Scientist: The surface this nanobody covers is a patch of helices and neighbouring loops, mixing hydrophobic side chains with serines and charged residues. It belongs to a Bacteriophage T5 Orf172 DNA-binding domain-containing protein from a Desulfobacterales bacterium.

The target sequence is MIYFIKSESGHVKIGFTNDKNINKRLSVIQCGNPYKLEILRLLEWEYDQEYEIKKHFEKHKVRGEWFNLNQEIIDYTENPYKFNKHVKVSINQLIKRLGAVRSVAEELGISERWVKDLASGKRRASNSLAVIIQLKLLGRI

The starting nanobody is EVQLVESGGGVVQPGGSLRLSCVASRISYSLGLMAWYRQTPGNQRDWLATILKKGTTVYADSVKGRFTVSRDNAKNTVYLQMNSLRPEDTALYYCRDEEREYWGQGTLVTVSS

Co-folded model of the target and the binder:
Amino acid sequence: MIYFIKSESGHVKIGFTNDKNINKRLSVIQCGNPYKLEILRLLEWEYDQEYEIKKHFEKHKVRGEWFNLNQEIIDYTENPYKFNKHVKVSINQLIKRLGAVRSVAEELGISERWVKDLASGKRRASNSLAVIIQLKLLGRI
Amino acid sequence: EVQLVESGGGVVQPGGSLRLSCVASRISYSLGLMAWYRQTPGNQRDWLATILKKGTTVYADSVKGRFTVSRDNAKNTVYLQMNSLRPEDTALYYCRDEEREYWGQGTLVTVSS
Repeated sequence: MIYFIKSESGHVKIGFTNDKNINKRLSVIQCGNPYKLEILRLLEWEYDQEYEIKKHFEKHKVRGEWFNLNQEIIDYTENPYKFNKHVKVSINQLIKRLGAVRSVAEELGISERWVKDLASGKRRASNSLAVIIQLKLLGRI
Repeated sequence: EVQLVESGGGVVQPGGSLRLSCVASRISYSLGLMAWYRQTPGNQRDWLATILKKGTTVYADSVKGRFTVSRDNAKNTVYLQMNSLRPEDTALYYCRDEEREYWGQGTLVTVSS
């Protein structure tokens, strides 16, 4: 899962963990940090999506996985699906899971051509299609 | 070309309900992956809900539990049932064919006492 951990210093850590107990991860980060930390957002998203998120906010990076907390990041954490453009990674992961482009097209109710164009990055998806692909990957729909 | 036609908008008091419909102008046009959006003046269109051809639905957090999207493929129609309406729901409501990127012209919903 991807986490956003806010510090009282005005910074946010964006990272990934496989640990189901986020409080253990928070405690580890807190040990090295003099400012109070709290969970700003958790996303049940895949590891590869962490890279795209960090790349999107790169101009706000301070050091390592720490970023200056600002309204752009806050808005993202409140509605991450509105800003999610990571369709190329997500659709390719879905193709791998279902085994074929045709299977993904049938599952989503869209054309095979559209699936291929999304998988190659030739076309971008709407935010709602990005949400659907992500929820399919999580098994929530 | 094919046009999407929204209907069912109107004026309603807070706490009220409305049911919006979206139909394609041609019966030969099969609705695919369909979504509902809304827009207030000076703002971008906000996504509300999407329905897959097989009937699976997804909702924005802002309307989850209050709005229900459904479809009748035999009538080539998609619906948005809006309950517990608030003044903040006042907007122009659009349906969209997500694959073909076709928009309807919109139907106005006004929630006021």

How do they meet?

Colleague: All the structures and binding outcomes here are computational estimates, with no measurement behind them. Numbering runs sequentially along each chain, without an antibody scheme. Of the residues we discuss, those numbered 106 and above are the target's, and the rest are the binder's.

In CDR1, L33 rests against target I110 and L129, while framework W47 meets S128. In CDR2, T50, L52 and V58 gather around I132, with V58 also reaching L135 and I141, and T56 touching I141. In CDR3, E98 hydrogen-bonds to S126 and S128, E99 hydrogen-bonds to S111 and lies against I110 and W114, and E101 forms a salt bridge with R123.

Scientist: What does A35T+K54R+E98T do to that design?

Colleague: It is predicted to be harmful. Beforehand, A35 grazes target S128, K54 grazes E106 and E107, and E98 bonds to S126 and S128. The mutant cannot be placed reliably on the target, so its contacts are unknown, and this result alone cannot assign blame among the mutations.

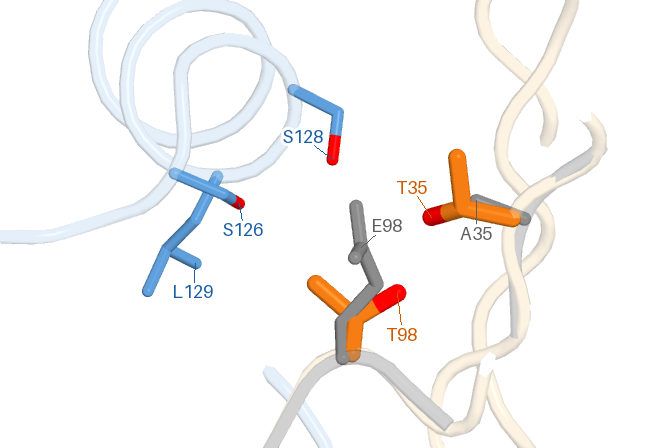
E98T and A35T overlaid on the earlier pose, with old side chains gray, new ones orange, and target S126, S128 and L129 blue. Dashes in these pictures mark polar contacts in a single prediction; the description keeps to bonds found in a majority of the models.

Scientist: And E98T by itself?

Colleague: The modelled interface deteriorates sharply, so the starting design remains the running best. No dependable pose emerges, but threonine is shorter than glutamate and uncharged, and probably cannot replace its hydrogen bonds to target S126 and S128. The contacts do not explain why the triple mutant suffers less.

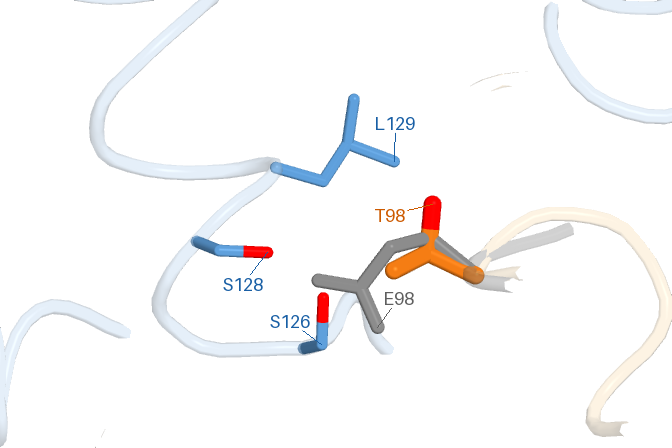
E98T overlaid on the earlier pose, beside target S126, S128 and L129.

Scientist: What about L52N in CDR2?

Colleague: That is predicted to be helpful, and it joins the running best. Leucine lies against target I132, whereas asparagine meets L108 and hydrogen-bonds to its backbone. A compact polar side chain may suit a spot where target backbone is accessible. The gain comes even though E99 loses its contact with I110 and its bond to the S111 backbone.

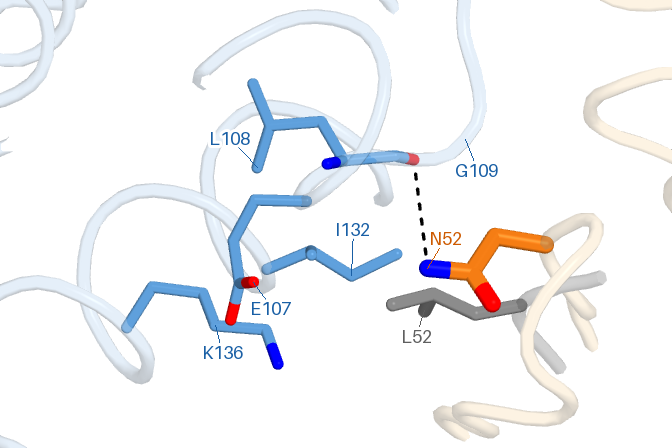
L52N with target L108, G109 and I132.

Scientist: How does L33Y fare on that background?

Colleague: It is predicted to be very harmful, and leucine stays. L33 now sits among target I110, W114 and L129, a hydrophobic group well matched to its chemistry. The mutant has no trustworthy pose, so I can only infer that the larger ring and its hydroxyl are hard to accommodate in this design.

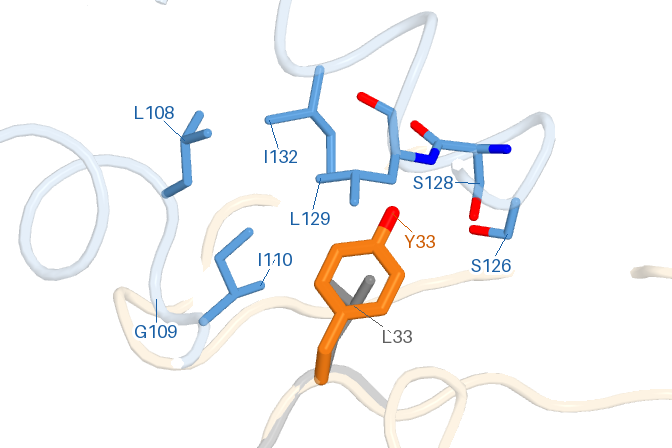
L33Y superimposed on the earlier pose, near target I110, S128, L129 and I132.

Scientist: What happens with K54Y?

Colleague: The modelled interface deteriorates. In the running best, K54 lies along target E107 and forms a salt bridge with it. Tyrosine contacts G109 instead. Giving up a positive charge beside an acidic residue plausibly costs more than the ring recovers, and lysine is kept.

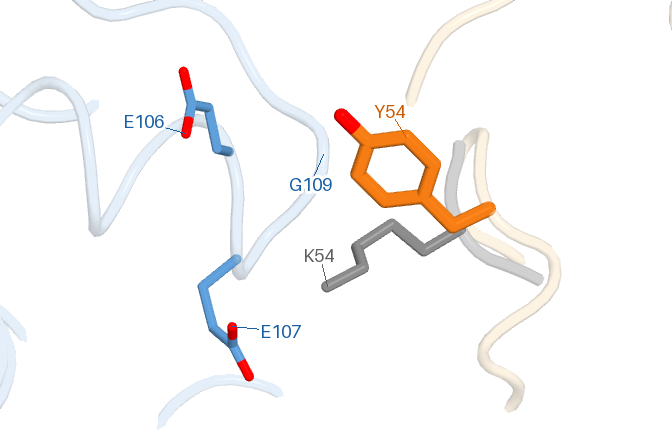
K54Y beside target E106, E107 and G109.

Scientist: And V58I?

Colleague: The modelled interface improves, so I58 is carried forward with N52. Valine at this stage touches target S128 and I132. Isoleucine keeps those contacts and adds V131, suggesting that its extra carbon covers more of the hydrophobic face of this helix.

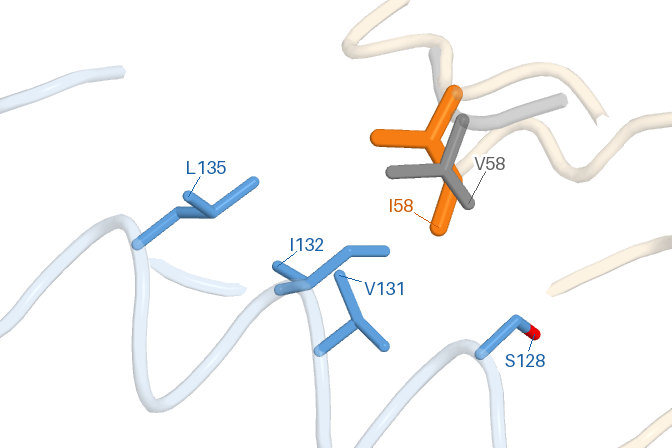
V58I with target S128, V131, I132 and L135.

Scientist: With I58 in place, what does L33Y do?

Colleague: Again it is predicted to be strongly harmful, and it is dropped. Leucine here contacts target W114 and L129. Tyrosine keeps these, adds I110 and I132, and hydrogen-bonds to S128 and the L129 backbone. Elsewhere, K54 gains contact with G109, but E98 loses its hydrogen bond to S126. Tyrosine may be settling in at the glutamate's expense, which would explain how a residue can touch more of the target while the design fares worse.

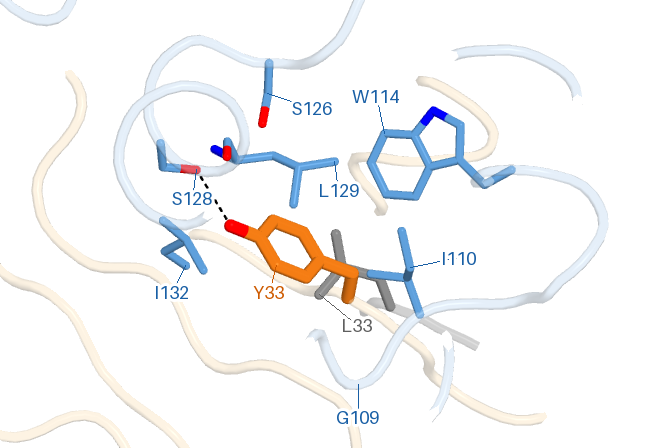
L33Y among target I110, W114, S126, S128, L129 and I132.

Scientist: What comes of T56I?

Colleague: It is predicted to be harmless, but with no clear gain, so threonine stays. T56 now only brushes target I141, and isoleucine makes fuller contact with it. I141 is the last residue of the target chain, and hydrophobic contact there seems to count for little.

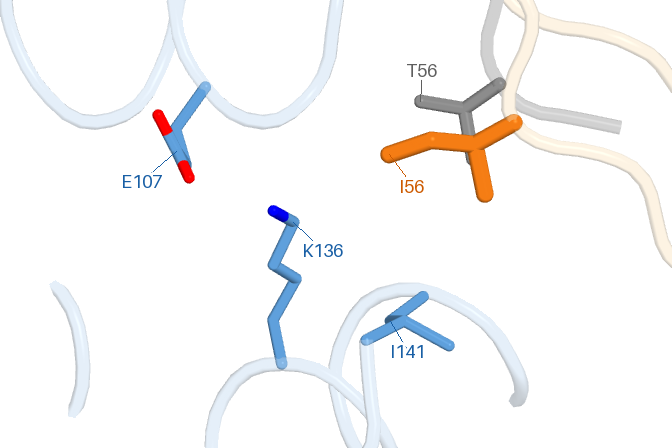
T56I near target E107, K136 and I141.

Scientist: How about N52S?

Colleague: That mutation is predicted to be harmful and is left behind. Asparagine bonds to the target's L108 backbone and nestles against L108 and G109. Serine only skims L108, and a new contact between T56 and I141 does not compensate. Although serine can form hydrogen bonds, it appears too short to make this one.

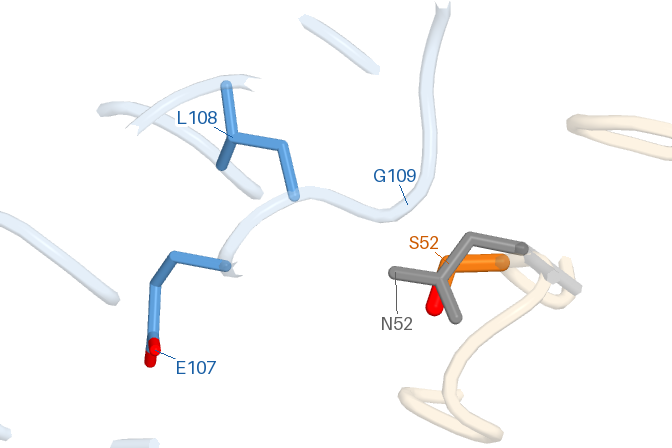
N52S beside target E107, L108 and G109.

Scientist: What does L33Y+T50P+E98D do?

Colleague: The modelled interface improves, and all three mutations enter the running best. Where leucine touches target W114 and L129, Y33 also reaches I110 and I132, and bonds to S128 and the L129 backbone. P50 keeps threonine's contact with S128 but lacks its hydrogen bond. D98 retains the bond to S126 and also rests against that serine.

Elsewhere, W47 gains contact with N127, I58 loses contact with S128, and K54 exchanges its contact and salt bridge with E107 for a hydrogen bond to the E106 backbone.

Scientist: Why would tyrosine behave differently in this company?

Colleague: Its own contacts match those of the previous L33Y mutant, but now the S126 bond survives. The shorter aspartate may leave room for the ring, and proline may free S128 to bond with tyrosine. Those are inferences: neither T50P nor E98D appears alone, so the credit belongs to the combination.

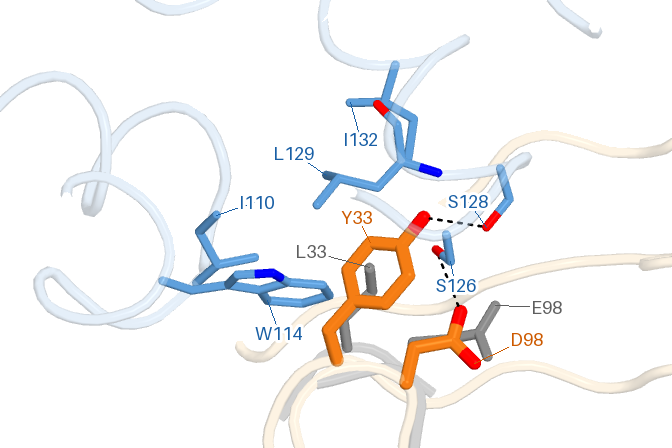
L33Y and E98D with target I110, W114, S126, S128, L129 and I132.

Scientist: From there, what about P50R?

Colleague: The modelled interface deteriorates badly, and proline is retained. P50 sits against target S128, which W47 and Y33 also contact. The mutant yields no reliable pose, but a long, positively charged arginine is probably difficult to fit into such close quarters.

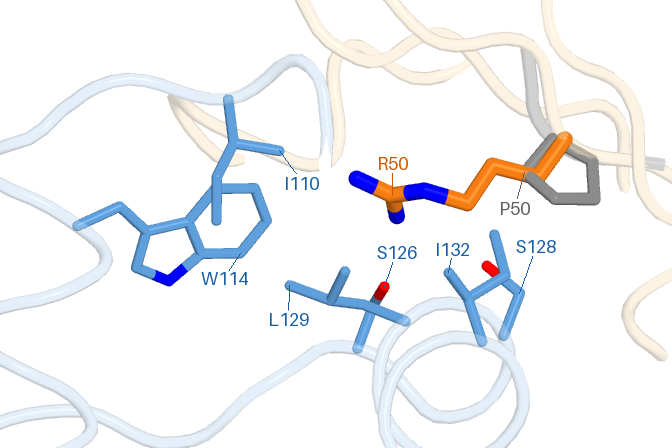
P50R overlaid on the earlier pose, near target S126, S128, L129 and I132.

Scientist: And Y33T+K53Q+E99K?

Colleague: Together they are predicted to be very harmful, so none is kept. They remove the Y33 ring from the target's hydrophobic patch, alter K53, which scarcely reaches G109, and reverse the charge of E99. That glutamate bonds to S111, lies against W114, and bonds through its own backbone to R123. Losing the ring or putting lysine near R123 could each hurt, but with no credible pose and simultaneous mutations, the causes cannot be separated.

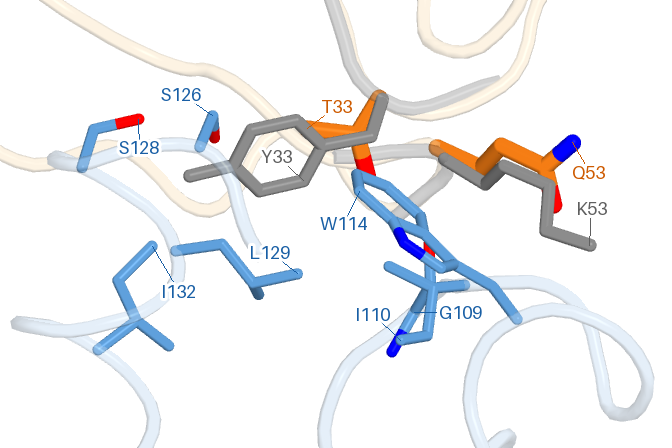
Y33T and K53Q superimposed on the earlier pose, with target G109, I110, W114 and L129.

Scientist: What does E99F do on its own?

Colleague: The modelled interface deteriorates greatly, and the mutant's placement is uncertain. Phenylalanine could in principle lie against target W114, as glutamate does, but its side chain cannot hydrogen-bond to S111. This suggests that the position needs more than hydrophobic contact.

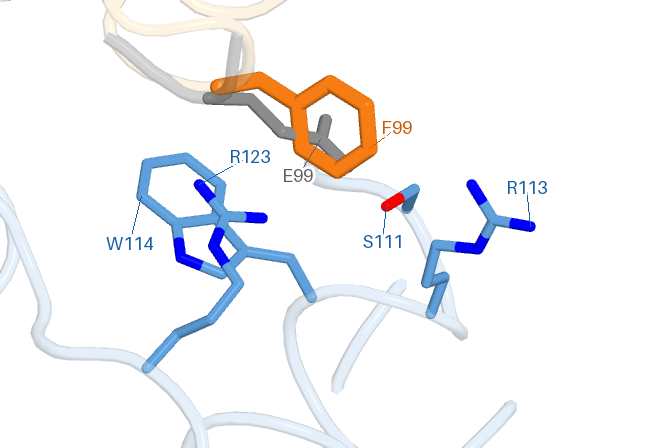
E99F overlaid on the earlier pose, beside target S111, R113, W114 and R123.

Scientist: And E99D?

Colleague: It too is predicted to be strongly harmful, so E99 stays. There is no dependable pose to inspect, but aspartate keeps the charge and is one carbon shorter. Reach therefore seems to matter: glutamate may be just long enough to lie along target W114 and bond to S111 while its backbone engages R123.

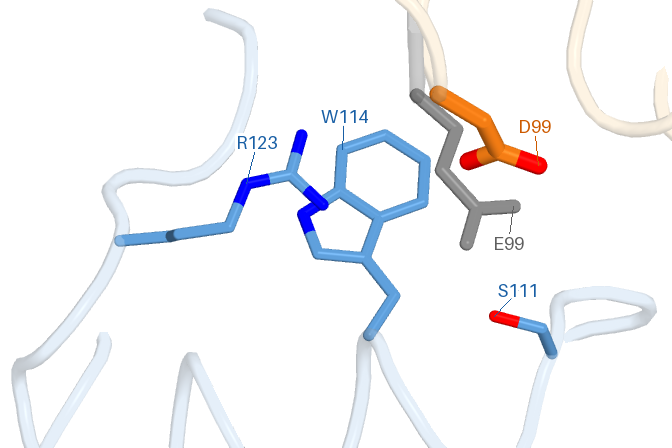
E99D superimposed on the earlier pose, with target S111, W114 and R123.

Scientist: Back in CDR2, how does N52M fare?

Colleague: The modelled interface deteriorates, and the running best is unchanged. Asparagine here bonds to the target's L108 backbone and touches G109, whereas methionine simply leans on L108. P50 gains contact with I132, but Y33 loses contact with W114. As with the original leucine, a larger hydrophobic side chain seems a poorer fit, perhaps because it shifts its neighbours.

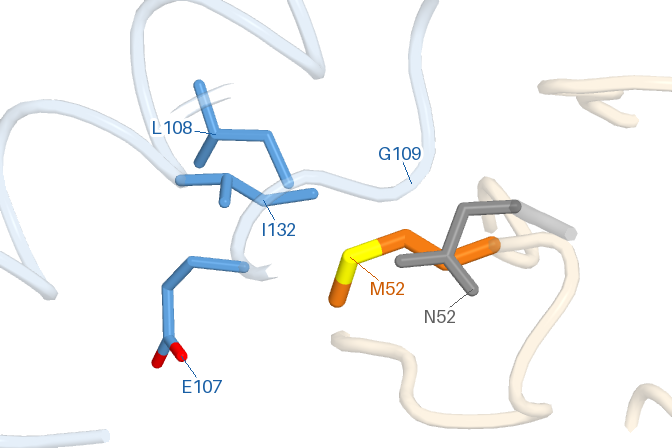
N52M near target E107, L108, G109 and I132.

Scientist: What about D98L?

Colleague: It is predicted to be severely harmful, and aspartate remains. D98 touches target S126 and hydrogen-bonds to it, while the mutant cannot be positioned with any certainty. Leucine has a similar branched shape but no side-chain oxygen, which points to a need for polar chemistry. Given the earlier E98T result, a carboxylate seems to be preferred.

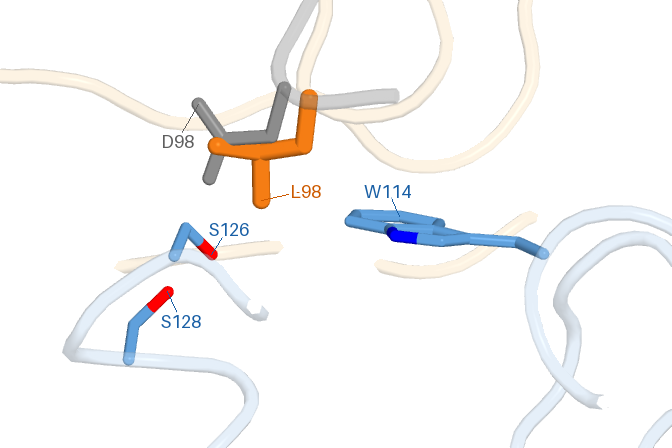
D98L overlaid on the earlier pose, beside target W114, S126 and S128.

Scientist: And N52A?

Colleague: That is predicted to be harmless, leaving things about level, and the running best keeps asparagine. Alanine retains contact with target G109 but lacks the bond to the L108 backbone, and K54 loses its bond to the E106 backbone. Neither bond seems essential, then, and the benefit of L52N may owe something to removing leucine's bulk. The contacts do not fully explain why alanine is tolerated when serine is not, although serine loses G109 and sits in a different background.

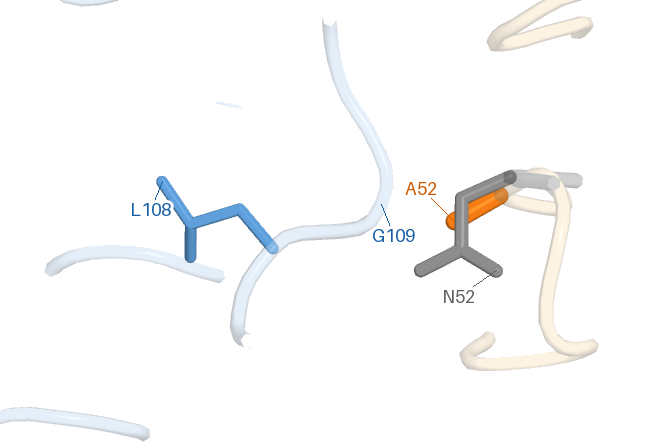
N52A with target L108 and G109.

Scientist: Which design comes out best overall?

Colleague: The one carrying L33Y+T50P+L52N+V58I+E98D. Its interface is confidently modelled and is predicted to be far better than the starting one.

Its sequence is EVQLVESGGGVVQPGGSLRLSCVASRISYSLGYMAWYRQTPGNQRDWLAPINKKGTTIYADSVKGRFTVSRDNAKNTVYLQMNSLRPEDTALYYCRDDEREYWGQGTLVTVSS

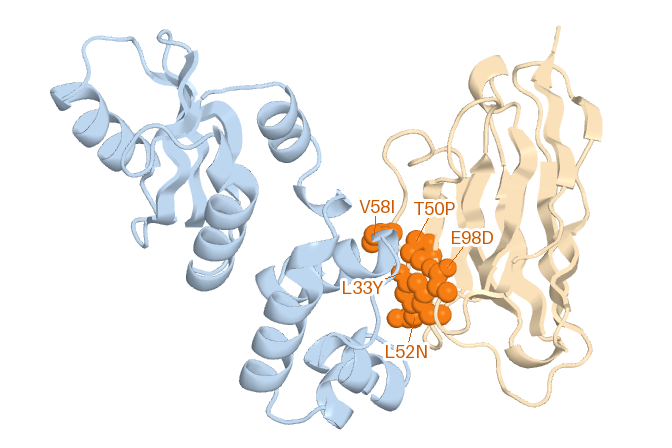
The whole final complex, with the target pale blue, the binder pale orange, and side chains that differ from the start as orange spheres.

Scientist: So what does this target want from a binder?

Colleague: The predictions favor covering the target's I110, W114, L129 and I132 while preserving hydrogen bonds to the nearby serines. Tyrosine at binder position 33 does that in the company of P50 and D98, but is strongly disfavored when introduced alone. In CDR3, they favor an acidic residue at 98 that reaches S126, and specifically glutamate at 99 for S111 and W114. W47 against N127 and S128, and E101 paired with R123, also form part of the modelled interface, though no mutant tests them.

In CDR2, the predictions favor isoleucine at 58 against V131 and I132, asparagine or alanine at 52 beside G109, and lysine over tyrosine at 54. Extra hydrophobicity at 56 adds little. They argue against arginine at 50, against leucine, methionine or serine at 52, against removing the carboxylate at 98 or 99, and against shortening the side chain at 99.